# Reshaping a minibinder against a Xanthomonadales transcriptional regulator

The starting design was an 84-residue helical minibinder that laid its second and third helices against a helical patch on a transcriptional regulator from Xanthomonadales.

Target, possibly a single domain of the protein: MTNKDSLKKAISLAGGQRRLAAALGIKQPSISEWLKRGQVPVERVARVTQITGMTREELRPDIFGLGEPMDRKRGKAA

Starting design: MSERFKRLVEEGQKAGFKSVKEAMELFRRMLRAVNDPELKEIAFEALEALQEIKDEGSPNARARMRRVAKEGLRRLAEKLEKLQ

Modelled complex:
Amino acid sequence: MTNKDSLKKAISLAGGQRRLAAALGIKQPSISEWLKRGQVPVERVARVTQITGMTREELRPDIFGLGEPMDRKRGKAA
Amino acid sequence: MSERFKRLVEEGQKAGFKSVKEAMELFRRMLRAVNDPELKEIAFEALEALQEIKDEGSPNARARMRRVAKEGLRRLAEKLEKLQ
């Protein structure tokens, strides 16, 4: 599952972009920005897990997956 | 242990963070560079707390950010010593 697929799942579980943004206490355009980047920002992962029931490992496997972080070798954003 | 992670911790210990965004960017970079689960947890907790400070936007956000960032960095440095 890609980071973008995980973000789309989180949006679906929350009931849509507007509802996810409201649950987080942020503006909906922030969710659109996340979709453009293709990931949940790592600083929001804790709250998204609480809202959706998804795990940190599901939301950002590149950061929280077992073993070495994938992005240290490729320079990807968190 | 990543050399990049160690340098980022050292950079942070010397920094006089001008903004909450600057502090958060450092912790994001550290999270991308770290493999150790306990170090990840320390950096992640600090980053989440910084995001809460930024969301709140209170007049004392910079002072609160510096306390959170410096405590996070202190814990990271302490754990790094134990891993040597």
């Amino acid at each position: 599952m890609t980071n973008k697929d995980s973000l789309k799942k989180a949006i679906s579980l929350a009931g849509g972009q507007r509802r996810l943004a409201a649950a987080l206490g942020i503006k909906q355009p922030s969710i659109s920005e996340w979709l453009k980047r293709g990931q949940v920002p790592v600083e929001r992962v804790a709250r998204v897990t609480q809202i959706t029931g998804m795990t940190r490992e599901e939301l950002r496997p590149d950061i929280f997956g077992l073993g070495e972080p994938m992005d240290r070798k490729r320079g990807k954003a968190a | 242990m990543s050399e990049r992670f160690k340098r980022l911790v050292e950079e942070g210990q010397k920094a006089g963070f001008k903004s909450v965004k600057e502090a958060m960017e450092l912790f994001r970079r550290m999270l991308r560079a770290v493999n150790d689960p306990e170090l990840k947890e320390i950096a992640f907790e600090a980053l989440e707390a910084l995001q809460e400070i930024k969301d709140e936007g209170s007049p004392n956000a910079r002072a609160r950010m510096r306390r959170v960032a410096k405590e996070g960095l202190r814990r990271l440095a302490e754990k790094l010593e134990k891993l040597q």

At the centre, binder F44 sat among target V42, V45, A46, R56 and F64. Binder L31 and L47 covered target V42, while binder M24, L47 and Q51 lay against target E43. Salt bridges joined binder R28, E41 and D55 to target E43, R56 and R44, respectively, and binder K40 hydrogen-bonded to the backbone of target I63.

All structures and binding effects here were computed, so they are presumably reasonable guesses rather than measurements. Each round applied three swaps to the working design, the best one so far.

## Round 1: K40A/F44M/Q51H

These swaps replaced the lysine bonded to target I63, the central phenylalanine, and the glutamine lying against target E43 and R44. The variant was predicted to bind far worse. It had no reliable placement, so new contacts could not be read. Alanine cannot make the lysine's hydrogen bond, which may have contributed.

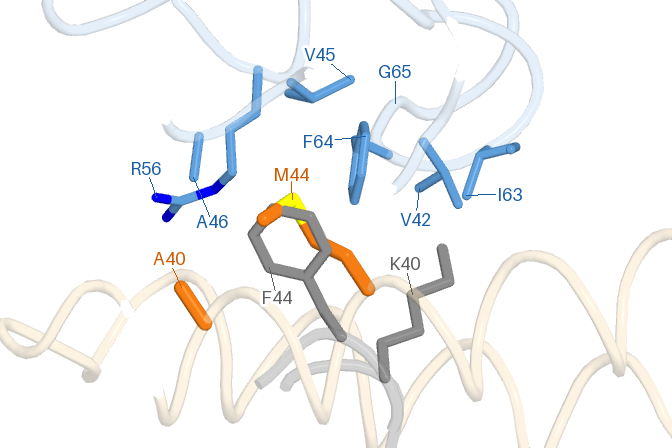
Binder F44M and K40A are shown near target V42, I63 and F64, with old side chains gray, new ones orange and target residues blue. Only one of the repeated predictions is pictured each time, with dashes for its possible hydrogen bonds; a bond that most other predictions lack is treated as absent in the text.

## Round 2: R32H/F44M/L47F

Binder R32 had grazed target I63, while F44 and L47 shared target V42. The predicted effect was strongly negative, and no convincing complex emerged. Reshaping two neighbouring hydrophobic residues at once may have spoiled their fit.

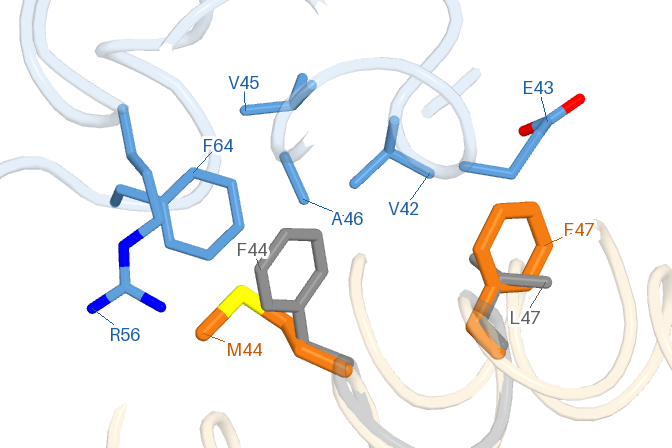
Binder F44M and L47F are overlaid on the earlier pose, beside target V42, E43 and F64.

## Round 3: M24K/L26A/R32S

On the binder's second helix, M24 had leaned on target E43, R32 had brushed target I63, and L26 had no regular partner. Together the swaps were predicted to weaken binding greatly. The binder shifted, none of the new residues held a contact, and its D55 lost the salt bridge to target R44. Lysine might have paired with target E43, but apparently did not make up for the methionine's packing.

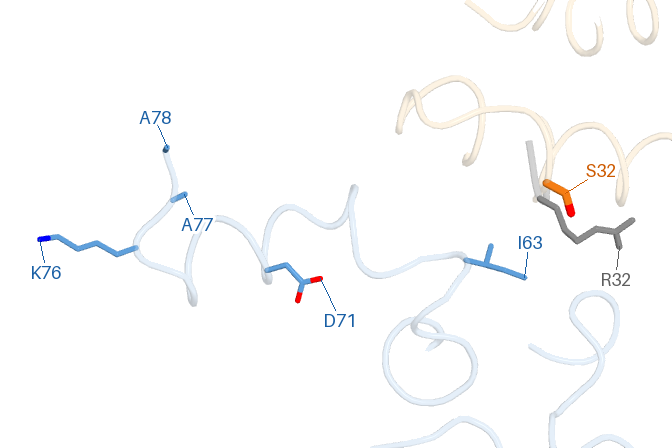
Binder R32S is shown with target I63, D71 and K76 to A78.

## Round 4: M1P/N60D/L80I

Binder M1 and N60 lay in loops and L80 in the fourth helix, all without lasting target contacts. This variant was predicted to bind better and became the working design. The new residues also stayed off the target, so contacts did not explain the gain.

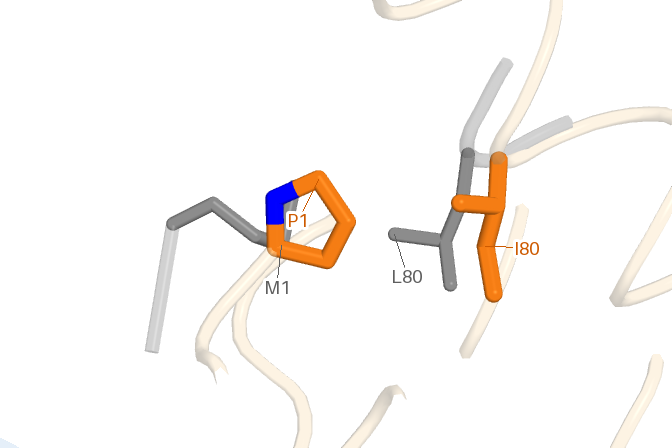
Binder M1P and L80I are shown, with no target residue near enough to draw.

## Round 5: R32M/K40H/Q51E

Binder R32 now rested on target A77, K40 still bonded to target I63, and Q51 touched target E43 and R44. Predicted binding fell sharply, leaving no dependable pose. Histidine may have been too short to reach the backbone, and glutamate would have brought negative charge beside target E43.

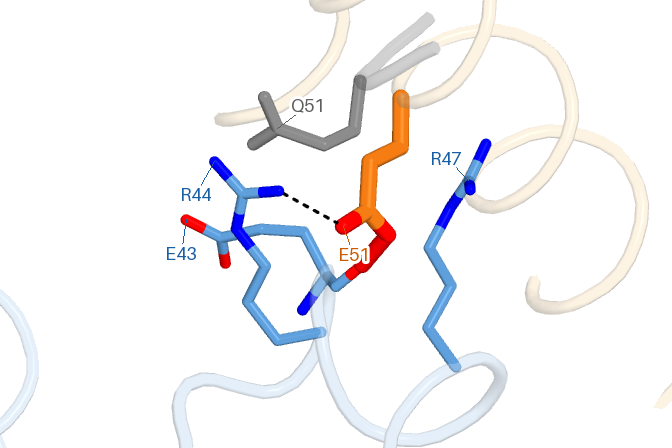
Binder Q51E appears beside target E43, R44 and R47.

## Round 6: S2Y/A33K/F44M

Binder S2 and A33 had no stable partners, whereas F44 touched target V42, V45, A46 and F64. The combination was predicted to bind much worse. Methionine retained only V42 and F64, and in a shifted pose binder R28 left target V42 and binder L47 left target E43. The flexible methionine may have located the helix less precisely, though it was never tested alone.

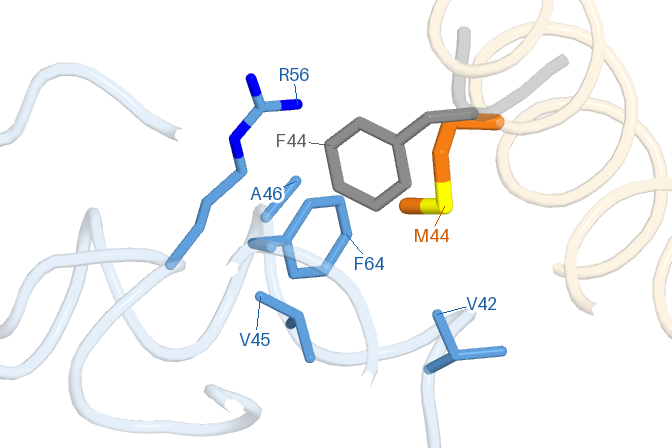
Binder F44M is shown among target V42, V45, A46, R56 and F64.

## Round 7: G16N/N35R/R62I

Of these binder residues, only N35 reached the target, skimming M70 and D71. Predicted binding was essentially unchanged, and the swaps were not kept. The new R35 lay against target P69 but also approached target R72, so repulsion may have cancelled the added packing.

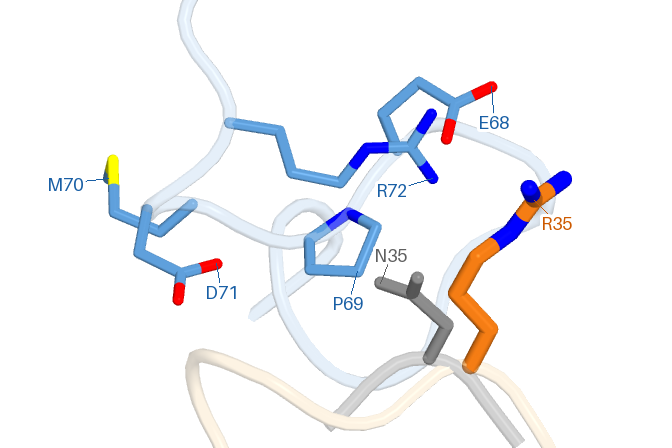
Binder N35R is shown alongside target E68 through R72.

## Round 8: K21E/L26H/A63E

Binder K21, L26 and A63 were helical residues with no persistent target contact. The predicted effect was negative. Their replacements made none either, although binder R28 lost its packing against target V42. An indirect effect on the helices was possible, but the contacts left the cause unclear.

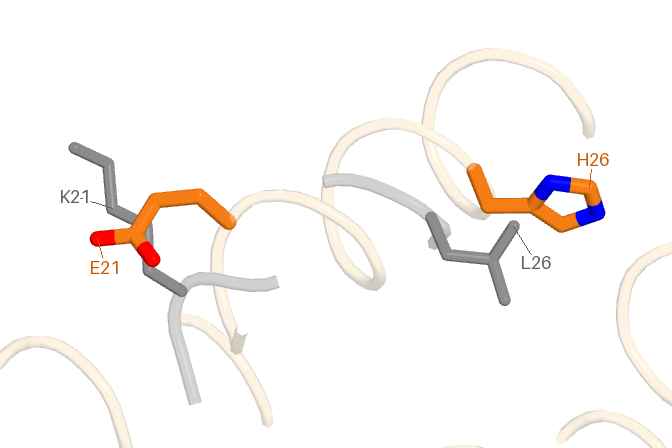
Binder K21E and L26H are shown without any target residue in range.

## Round 9: V34I/K40W/Q51D

Binder V34 lay off the interface, K40 held the backbone of target I63, and Q51 met target E43 and R44. These swaps were predicted to weaken binding severely, and the binder could not be placed with confidence. Tryptophan probably could not mimic lysine's slender reach, while aspartate risked repelling target E43.

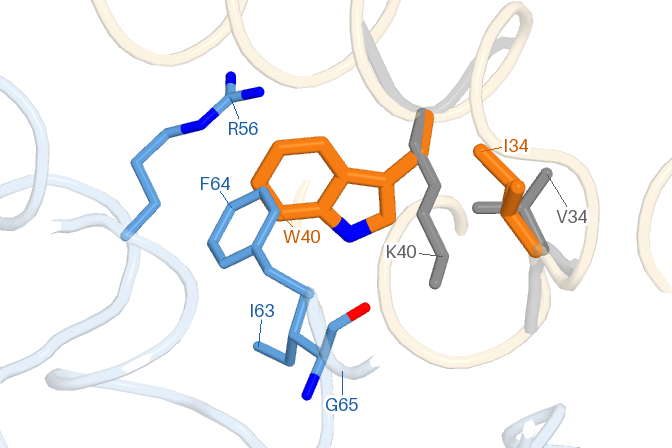
Binder K40W and V34I are superposed on the earlier pose, near target R56, I63, F64 and G65.

## Round 10: K18G/L50I/E81K

Binder K18 in a loop, L50 in the third helix and E81 in the fourth had no sustained hold on the target. The predicted effect was positive, and all three swaps joined the working design. No new contact accounted for it. Glycine can ease a tight turn, but that explanation remained speculative.

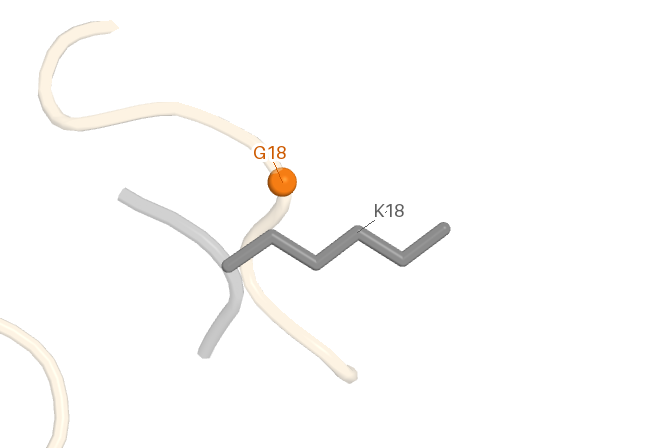
Binder K18G is shown, with no target residue close by.

## Round 11: P37S/L47R/Q51V

Binder L47 and Q51 both lay on target E43, with Q51 also reaching target R44, while P37 had no steady partner. The variant was predicted to bind far worse and lacked a trustworthy pose. Although arginine could in principle pair with target E43, the original packing seemed to matter more.

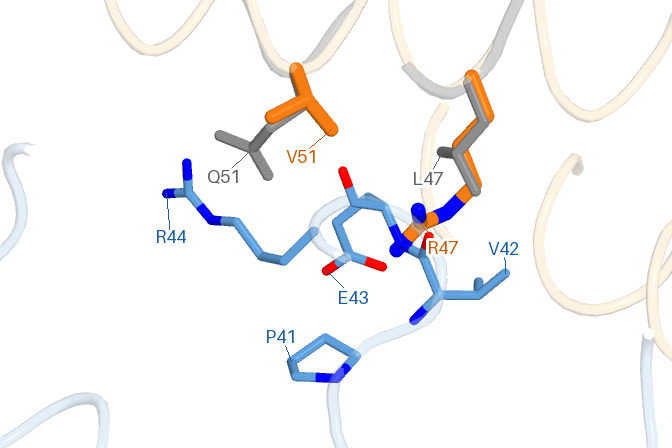
Binder Q51V and L47R are laid onto the earlier pose, beside target P41 through R44.

## Round 12: L31K/F44W/L47H

Binder L31 had covered target V42, F44 the patch around target F64, and L47 target E43. The predicted effect was heavily negative, with the docking left uncertain. Lysine would be costly to bury against valine, and tryptophan may have crowded the centre.

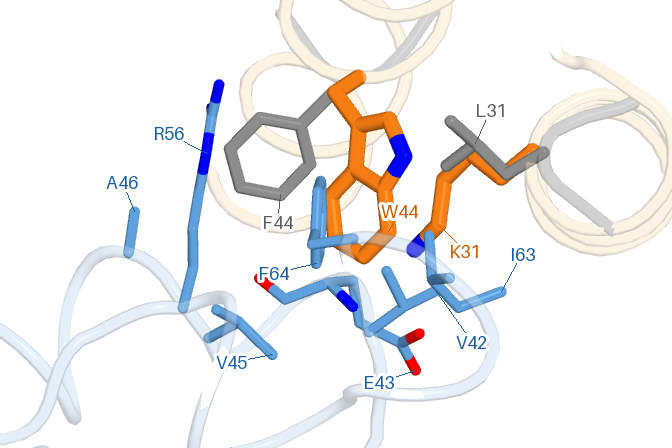
Binder F44W and L31K are overlaid on the earlier pose, near target V42, I63 and F64.

## Round 13: R28N/P37W/L47T

Binder R28 had formed a salt bridge with target E43, L47 had rested on the same residue, and P37 had stayed clear. The swaps were predicted to weaken binding substantially. N28 only grazed target V42 and E43, T47 still met E43, and W37 reached target P69 and R72. That extra packing presumably could not offset the lost salt bridge and smaller side chain at 47.

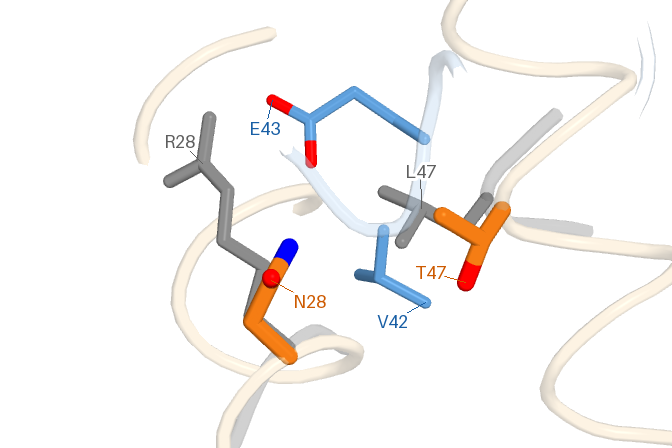
Binder L47T and R28N are shown with target V42 and E43.

## Round 14: K21E/F44L/K79L

Neither binder lysine had a lasting target contact, while F44 touched target V42, V45, A46 and F64. This set was predicted to strengthen binding and was carried forward. L44 kept only target F64, and binder E48 moved from target A46 to E43. An aromatic ring thus appeared dispensable, but the contacts did not explain the gain, and no single swap could be credited.

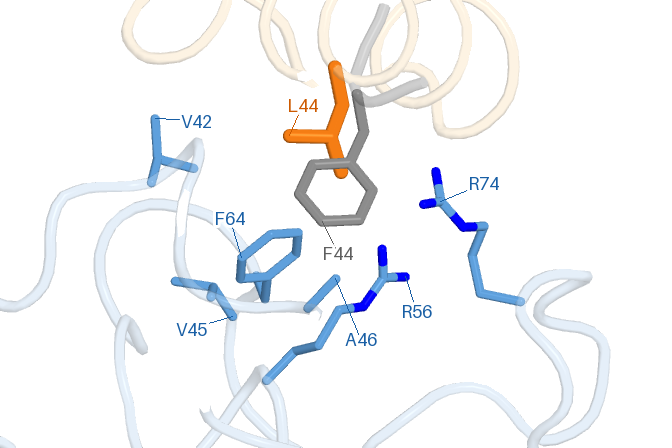
Binder F44L is shown with target V42, V45, A46, R56, F64 and R74.

## Round 15: E41D/E48W/Q51A

Binder E41 had paired with target R56, E48 had touched target E43, and Q51 had spanned target E43 and R44. Binding was predicted to be much worse, with no credible pose. Aspartate kept the charge but may have fallen short of the arginine, while the other swaps added bulk and removed packing near target E43.

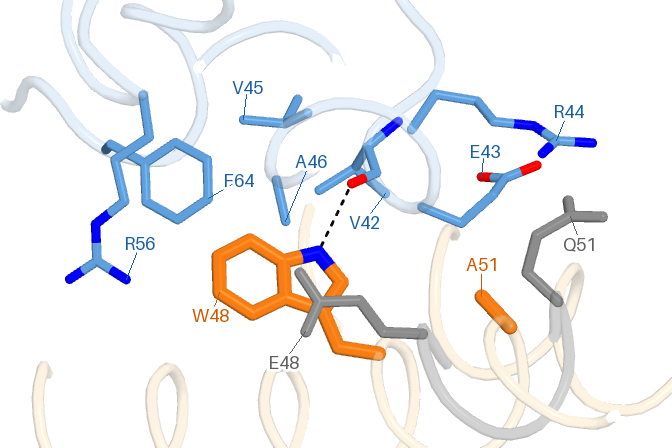
Binder E48W and Q51A appear near target E43, R44 and A46.

## Round 16: L31E/E41D/L47M

Binder L31, E41 and L47 had engaged target V42, R56 and E43, respectively. A large loss of binding was predicted, and the binder's position was unresolved. Putting a carboxylate against valine and shortening the salt-bridging side chain were both plausible causes.

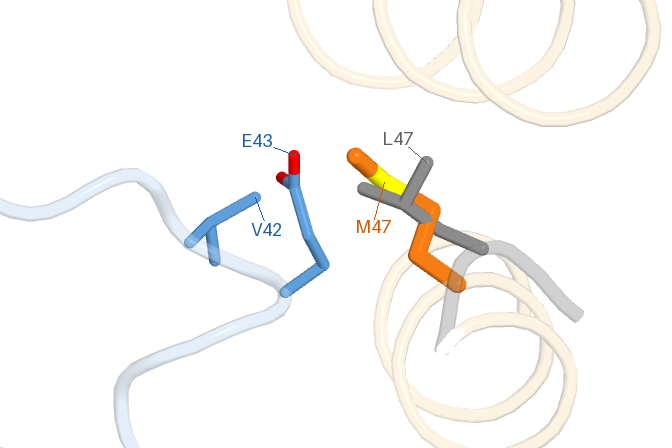
Binder L47M is shown beside target V42 and E43.

## The resulting design and what the target favored

The best design combined M1P/N60D/L80I, K18G/L50I/E81K and K21E/F44L/K79L. It was predicted to bind far better than the start, with a confidently modelled interface, although binder R28 sat near the like-charged target R37.

Final design: PSERFKRLVEEGQKAGFGSVEEAMELFRRMLRAVNDPELKEIALEALEAIQEIKDEGSPDARARMRRVAKEGLRRLAELIKKLQ

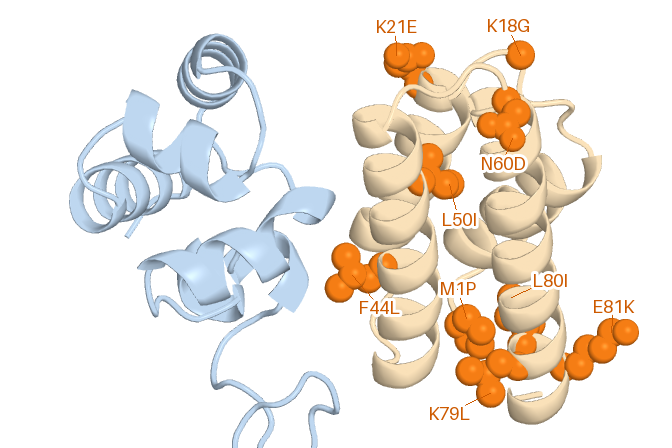
The whole final complex is shown with the target pale blue, the binder pale orange and side chains that differ from the start as orange spheres.

The predictions favored a hydrophobic centre of moderate size, with binder L31 on target V42, leucine or phenylalanine at binder 44 on target F64, and binder M24 and L47 along target E43. Around it they favored long polar side chains: binder R28, E41 and D55 paired with target E43, R56 and R44, binder K40 reaching the backbone of target I63, and a neutral binder Q51 across target E43 and R44.

Combinations that charged binder position 31, put methionine or tryptophan at 44, shortened R28 or E41, or replaced K40, L47 or Q51 were all predicted to bind far worse, though none of those swaps was isolated. Apart from F44L, every retained swap lay outside the contact surface. The predictions therefore favored preserving that surface and refining the binder around it.